The target was a carrier domain-containing protein from Nocardiaceae.

Target sequence: MSNDRGVIAETITSILSQRPTGAALLMPGAKLSAELGFSSLEFAELSAQLEDVFGHDPYSAGQFPDTVDGIAEYYEQVSAPGASR

Starting minibinder sequence: SPFSEEELRVLAELNGGGVEELEKKYKEFMAELKRLYSIYRSLKESGVSEEEVERIKEEIIEFRREYRAVKRVYVRLAKQQ

Predicted starting complex, target first:
Amino acid sequence: MSNDRGVIAETITSILSQRPTGAALLMPGAKLSAELGFSSLEFAELSAQLEDVFGHDPYSAGQFPDTVDGIAEYYEQVSAPGASR
Amino acid sequence: SPFSEEELRVLAELNGGGVEELEKKYKEFMAELKRLYSIYRSLKESGVSEEEVERIKEEIIEFRREYRAVKRVYVRLAKQQ
């Protein structure tokens, strides 16, 4: 059983909570770049935290998903070199 | 949390450079990883020998380690500002 979407959403929420304006709500389907305005730093932090949790992440694999579902689909496919164990 | 050996090398090589220099380097590495993965997928889809696919895969893995180190130092230093 996988709780990938929950962990992904919690990670994104944690990054949002670090903003000076306080936490923004993570609406279902929200786009990280266009709607939430993720900076280069916030994407780098997301990439690093996902790597810590899952052992790999889509951005280090040259893929750039922009939603929780997109990130979850990356883990479902396991397509990056060296991604599987 | 302590810096890895690769991360310490990034700090030493930065030699007093700032977070902006790290951001530039991180973005350059990200662009190169995207290029390498594009080559990898093209080789796999074309049916080229498994030897060529494995060679490009090993190059990606090695380069990704450097990228990971720069990424983590960048995040850590940028958050300390």
């Amino acid at each position: 059983m996988s709780n990938d979407r929950g962990v992904i959403a919690e990670t994104i929420t944690s990054i949002l909570s670090q903003r000076p304006t306080g936490a923004a709500l993570l609406m279902p389907g929200a786009k990280l770049s266009a709607e939430l305005g993720f900076s280069s730093l916030e994407f780098a932090e997301l990439s690093a935290q996902l790597e810590d949790v899952f052992g790999h992440d889509p951005y280090s694999a040259g893929q750039f998903p922009d939603t929780v579902d997109g990130i979850a689909e990356y883990y479902e496919q396991v397509s990056a070199p060296g991604a599987s164990r | 949390s302590p810096f890895s050996e690769e991360e310490l090398r990034v700090l030493a090589e930065l030699n007093g450079g700032g977070v902006e220099e790290l951001e530039k380097k991180y973005k350059e590495f990200m662009a190169e990883l995207k290029r390498l993965y594009s080559i990898y997928r093209s080789l796999k889809e074309s049916g080229v020998s498994e030897e060529e696919v494995e060679r490009i895969k090993e190059e990606i893995i090695e380069f990704r380690r450097e990228y990971r180190a720069v990424k983590r130092v960048y995040v850590r230093l940028a958050k300390q500002q």

All structures and binding effects described here were predicted computationally, and none was measured.

## Mutant 1

The binder mutations L33D, Y40K and Y74V were predicted to destabilize the complex severely, so the starting design remained the baseline. L33 had rested against target S60, and Y74 against target L41 and A44, while Y40 had no consistent partner. The mutant could not be placed reliably. Burying an aspartate or shrinking the aromatic ring may have been costly, but the effects were not separated.

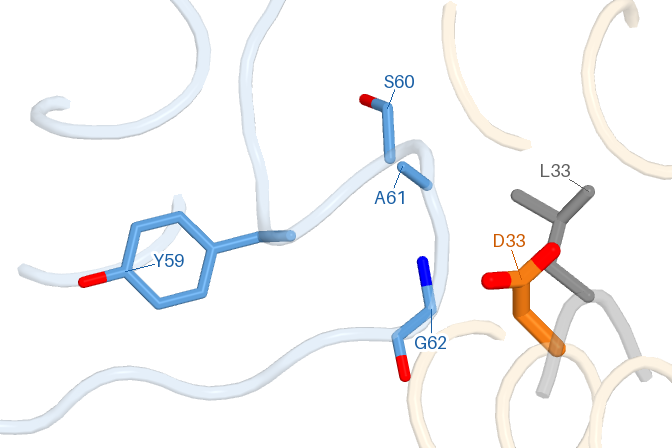
Binder L33D near target Y59, S60, A61 and G62, with the old side chain gray, the new one orange and target residues blue. The close-ups each come from a single predicted structure, whose polar contacts are dashed; only those that persist from model to model count as bonds in the text.

## Mutant 2

R64G alone gave a far poorer predicted binder and was discarded. The arginine, on binder helix 3, had lain against target S60, and without it no dependable binding mode emerged. Glycine both removes the side chain and favors helices poorly, and either effect could have contributed.

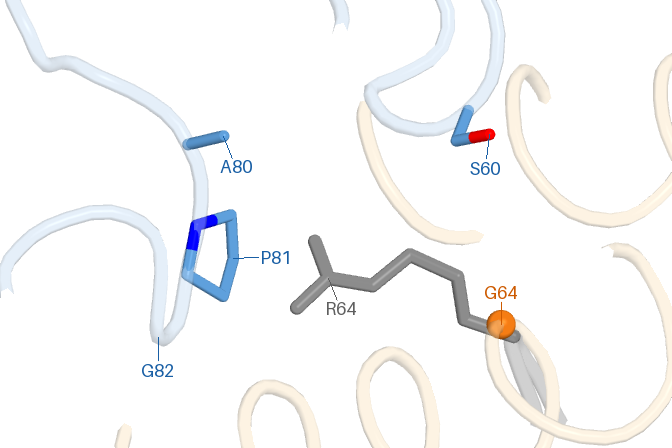
R64G overlaid on the earlier pose, with target S60, A80, P81 and G82.

## Mutant 3

Y26F was predicted to boost binding and became the baseline. On binder helix 2, the tyrosine had contacted target A44, whereas phenylalanine reached both A44 and S40. Binder Y67 and Y74 gained hydrogen bonds to target S47 and S40, respectively, although binder R64 lost its contact and K71 its hydrogen bond with target S60. Removing the hydroxyl may have let the ring settle more comfortably beside the nonpolar alanine.

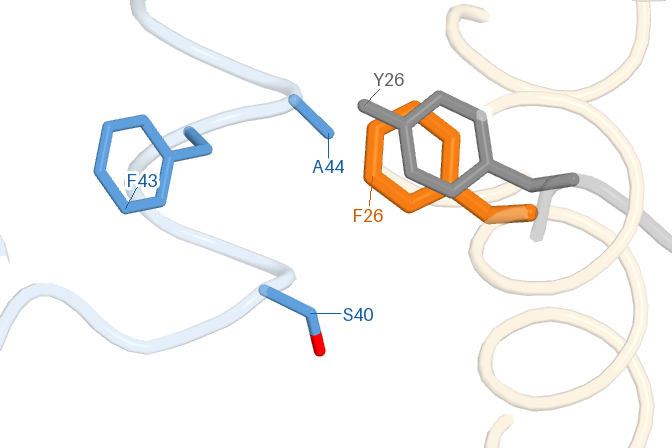
Y26F beside target S40, F43 and A44.

## Mutant 4

Combining L33I, Y67L and R72Q sharply diminished predicted binding, and the baseline was kept. Binder residue 33 moved from target S60 to G62. L67 still met target S60 but could not reproduce the tyrosine's hydrogen bond to target S47. Q72 only grazed the target, giving up the arginine's salt bridges to E51 and D52 and its hydrogen bond to the A48 backbone. Losing a positive charge opposite this acidic pair was a plausible contributor.

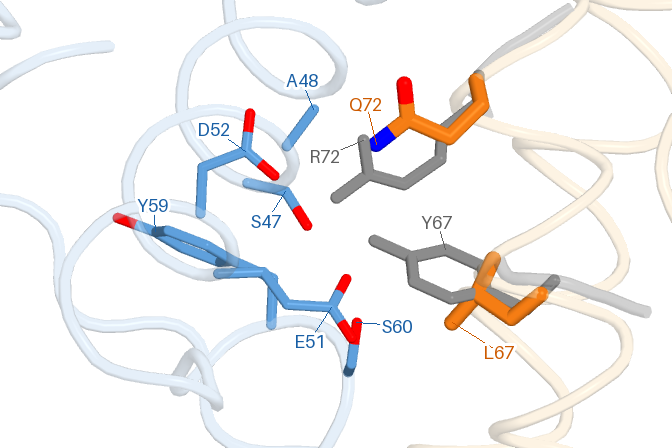
R72Q and Y67L with target S47, A48, E51, D52, Y59 and S60.

## Mutant 5

The K44V, R68Y, R72L mutant was a much poorer predicted binder and was not retained. Its position on the target was uncertain. Binder K44 had made no regular contact, but R68 had formed a salt bridge with target E51, and R72 with both E51 and D52. The replacements probably left these carboxylates short of positive partners.

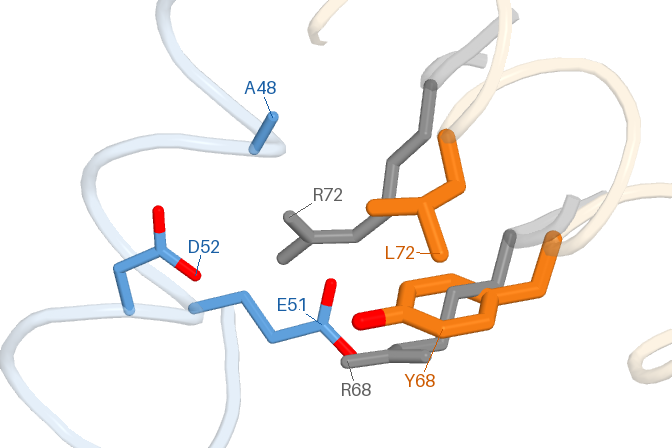
R72L and R68Y superimposed on the earlier pose, facing target A48, E51 and D52.

## Mutant 6

Together, E28D, Y37N and V75I were predicted to stabilize the complex, and all three entered the baseline. Binder residue 28 stayed out of contact, while N37 kept the tyrosine's contact with target G62 but not A61. I75 added target L41 to the A44 and E45 contacts made by valine, and binder R64 returned to target S60. The extra carbon at 75 may have filled the nonpolar patch better, although no mutant tested it alone.

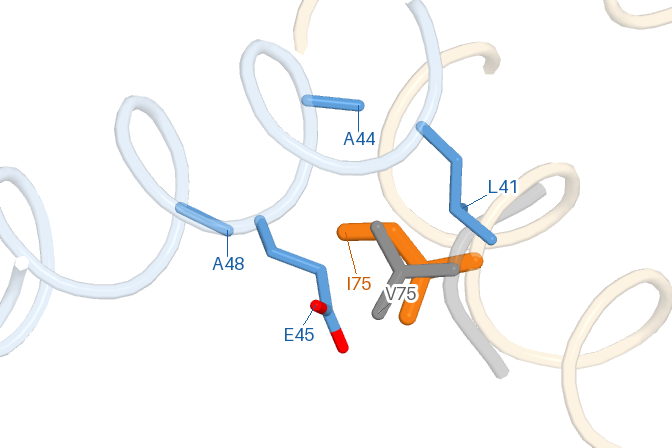
V75I against target L41, A44, E45 and A48.

## Mutant 7

S1E, K34L, V48I and Y74F yielded a poorer predicted binder, leaving the baseline unchanged. Binder loop positions 1 and 48 had no lasting target contact in either form. K34 had lain against target F64, which leucine only brushed. F74 preserved the ring's contacts with target S40, L41 and A44 but lacked the hydroxyl that had bonded to the L41 backbone. Either interface loss could have accounted for the decline.

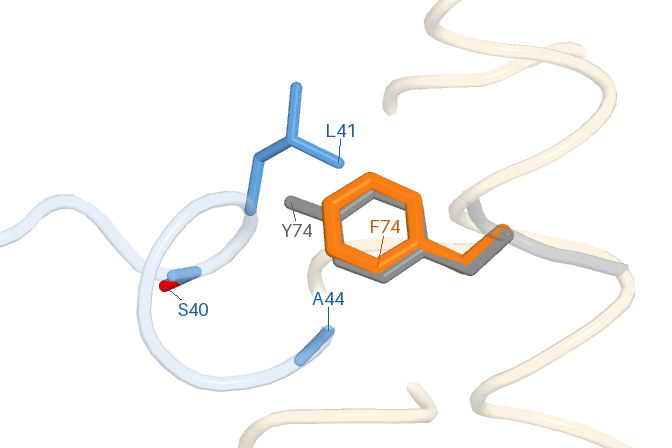
Y74F beside target S40, L41 and A44.

## Mutant 8

Y40K left predicted binding essentially unchanged and was not adopted. A hydrogen bond to target S84 gave way to a glancing contact with target R85, suggesting that this interaction with the target's tail mattered little. In hindsight, L33D or Y74V was the likelier source of the loss in mutant 1.

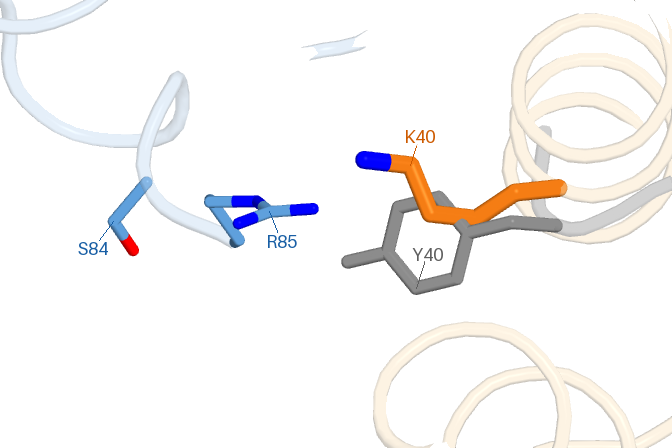
Y40K near target S84 and R85.

## Mutant 9

N37L was predicted to diminish binding greatly and was rejected. Leucine contacted target A61 as well as G62, while binder R64 lost its contact with target S60. These changes did not readily explain the size of the effect, since the original tyrosine had touched the same two residues and mutant 3 had improved without that R64 contact.

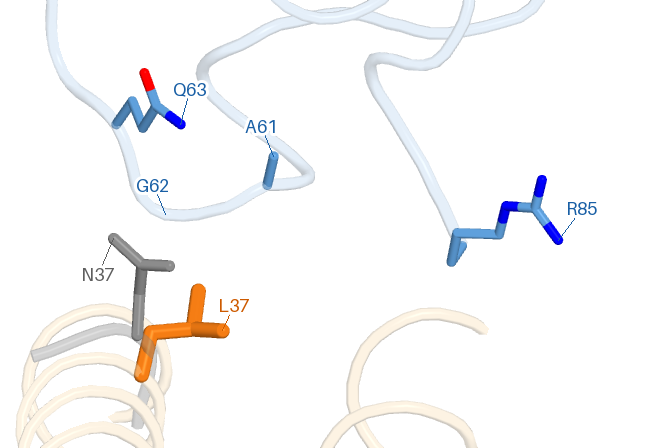
N37L with target A61, G62, Q63 and R85.

## Mutant 10

K27L, M30N, K57R and F63T produced a better predicted binder, which became the baseline. Binder residue 27 still only skimmed target S40, and N30 met target F64 as methionine had. R57 and T63 had no persistent target partners. Elsewhere, binder E23 and K71 gained hydrogen bonds to target S40 and S60, respectively, while binder F26 left target S40 and Y67 lost its bond to target S47. The benefit may have been indirect and could not be assigned to one mutation.

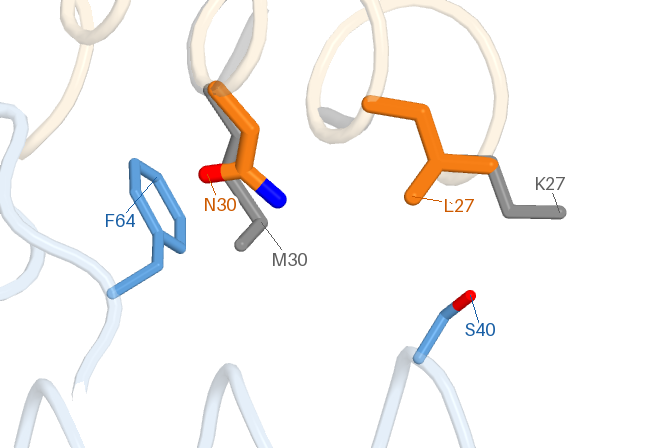
M30N and K27L with target S40 and F64.

## Mutant 11

F26L, N30Q, L33F and R64K were predicted to destabilize the complex strongly and were set aside. L26 lost the ring's contact with target A44, Q30 stayed on target F64, and F33 moved from target S60 to G62. K64 still touched S60, but without the arginine's hydrogen bond to its backbone. The binder shifted, drawing its K34 and N37 away from target F64 and G62, which suggested a poor fit for the altered side-chain shapes.

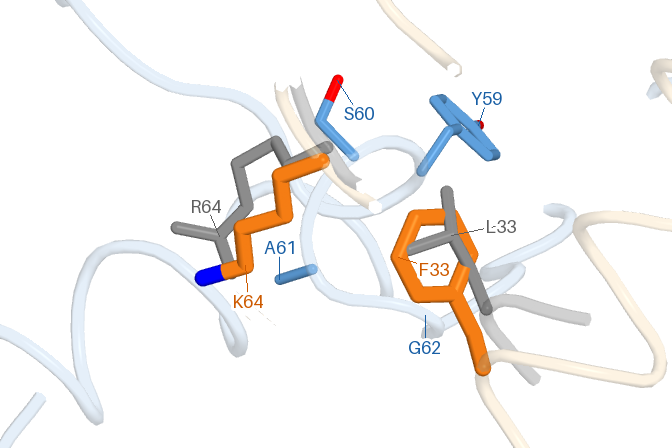
R64K and L33F alongside target Y59, S60, A61 and G62.

## Mutant 12

Predicted binding fell steeply with E23V, N37L, R72L and I75L, and none was carried forward. No reliable arrangement was obtained. Valine could not replace binder E23's hydrogen bond to target S40, nor leucine R72's salt bridges to target E51 and D52. I75L reshaped a side chain facing target L41, A44 and E45. N37L, beside target G62, had already been highly unfavorable alone and might have sufficed here.

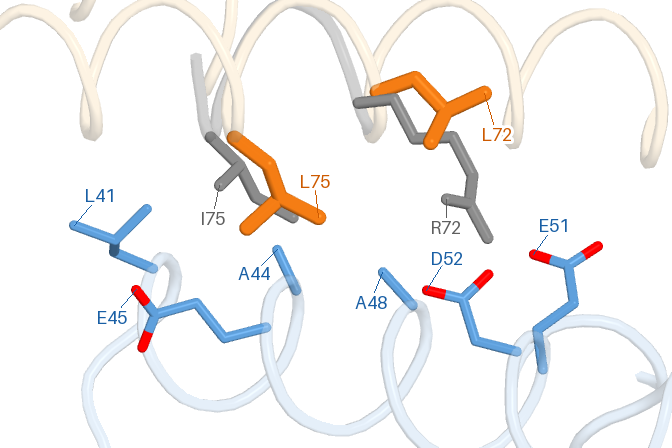
R72L and I75L mapped onto the earlier pose, with target L41, A44, E45, A48, E51 and D52.

## Mutant 13

The mutant carrying E23K, R64V, K71W and A78G was a far poorer predicted binder and was dropped. Its docking was unresolved. Binder K71 had formed salt bridges with target E51 and D57 and hydrogen bonds with target S47 and S60, a network that bulky, neutral tryptophan was unlikely to sustain. The other mutations altered the binder's partners for target S40, S60 and L41, respectively, so the cause remained ambiguous.

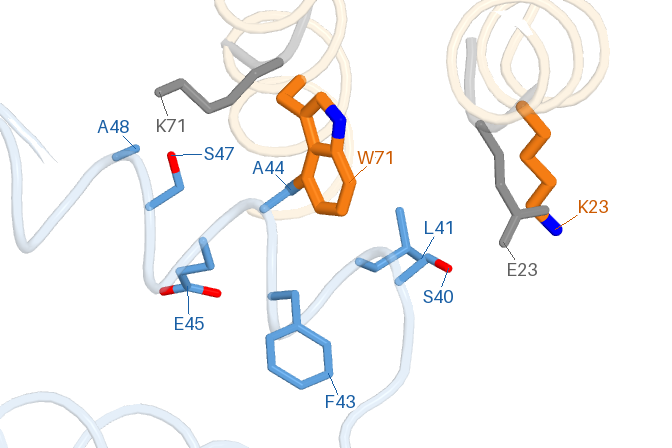
K71W and E23K with target S40, L41, F43, A44, E45, S47 and A48.

## Mutant 14

F26Y, L33H and R68M were predicted to diminish binding substantially, and the baseline stood. The complex was too uncertain for new contacts to be assigned. F26Y reversed the earlier favorable mutation beside target A44, L33H put a polar ring where leucine had met target S60, and R68M removed the charge paired with target E51. Each could have contributed.

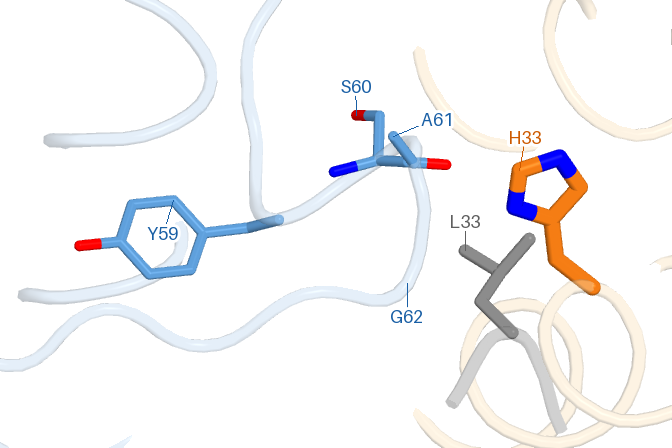
L33H near target Y59, S60, A61 and G62.

## Mutant 15

With R64K, K71M and R72K, the complex was predicted to be greatly destabilized, and the mutant was discarded. No well-defined binding mode remained. Methionine lacked the amine through which binder K71 had engaged target S47, E51, D57 and S60. The two new lysines conserved charge but may not have matched the arginines' hydrogen bonds to the backbone of target S60 and A48.

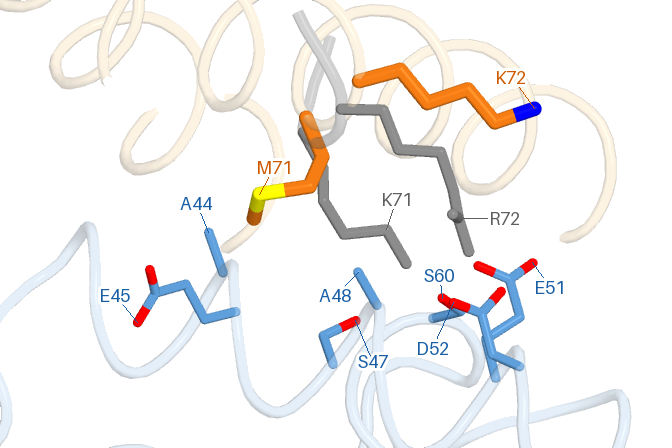
K71M and R72K placed on the earlier pose, with target A44, E45, S47, A48, E51, D52 and S60.

## Mutant 16

N30W, Y40L and I75K made a much poorer predicted binder and were not kept. W30 extended beyond target F64 to S40, F43 and A44, while L40 lost the tyrosine's faint contact with target S84. K75 exchanged contacts with target L41, A44 and E45 for a salt bridge to D52. The broader footprint and new ion pair apparently did not compensate for disturbing the existing fit.

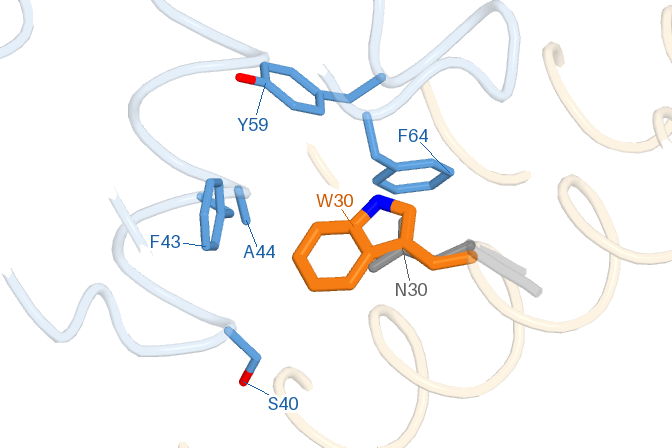
N30W among target S40, F43, A44, Y59 and F64.

## Mutant 17

A large drop in predicted binding followed L33K, R72P and I75V, so the baseline was retained. The mutant could not be positioned with confidence. L33K introduced a charge where leucine had met target S60, and I75V restored the smaller residue near target L41. Proline eliminated binder R72's salt bridges to target E51 and D52 and probably distorted helix 3.

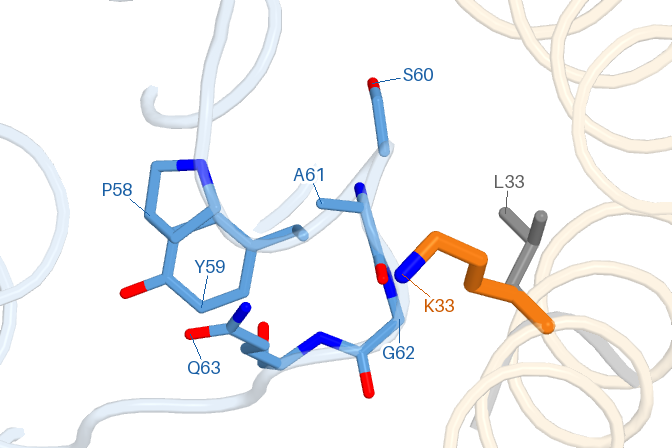
L33K overlaid on the earlier pose, beside target P58, Y59, S60, A61, G62 and Q63.

## Mutant 18

L27I, Y74N, I75S and A78V were predicted to destabilize the complex severely and were rejected. Binder L27 had only grazed target S40, but Y74, I75 and A78 had together surrounded target L41. Small polar residues at 74 and 75 presumably stripped away much of this hydrophobic cover, although no trustworthy structure emerged to show it.

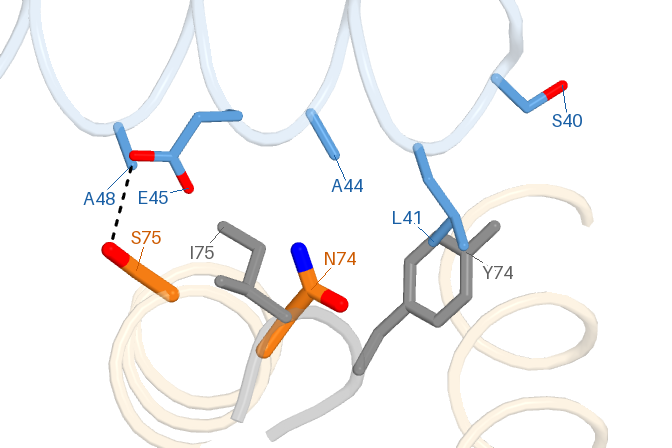
Y74N and I75S with target S40, L41, A44, E45 and A48.

## Final design and target preferences

Mutant 10 was the best design overall and a far better predicted binder than the start. It carried Y26F, K27L, E28D, M30N, Y37N, K57R, F63T and V75I.

Final sequence: SPFSEEELRVLAELNGGGVEELEKKFLDFNAELKRLNSIYRSLKESGVSEEEVERIREEIIETRREYRAVKRVYIRLAKQQ

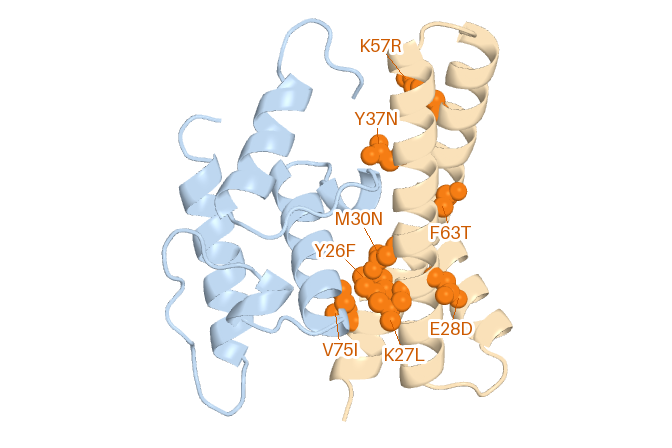
The final complex, with the target pale blue, the binder pale orange and side chains that differ from the start as orange spheres.

The predictions favored a positively charged helix 3 opposite the target's acidic residues. Binder R68, K71 and R72 paired with target E51, D52 and D57, and binder K79 with target E45. They also favored hydrophobic cover for target L41 and A44, supplied by binder F26, Y74, I75 and A78, with the Y74 hydroxyl bonding to the target backbone. Along target Y59 to F64, the preferred binder had leucine at 33, lysine at 34, asparagine at 30 and 37, arginine at 64 and tyrosine at 67. Binder E23 added a hydrogen bond to target S40, whereas position 40 of the binder tolerated lysine.

Single mutations argued against glycine at binder position 64, leucine at 37 and the tyrosine hydroxyl at 26. Combined mutations argued, less conclusively, against replacing L33, neutralizing 68, 71 or 72, or putting small or polar residues at 74 and 75. Added contacts alone did not ensure better predicted binding.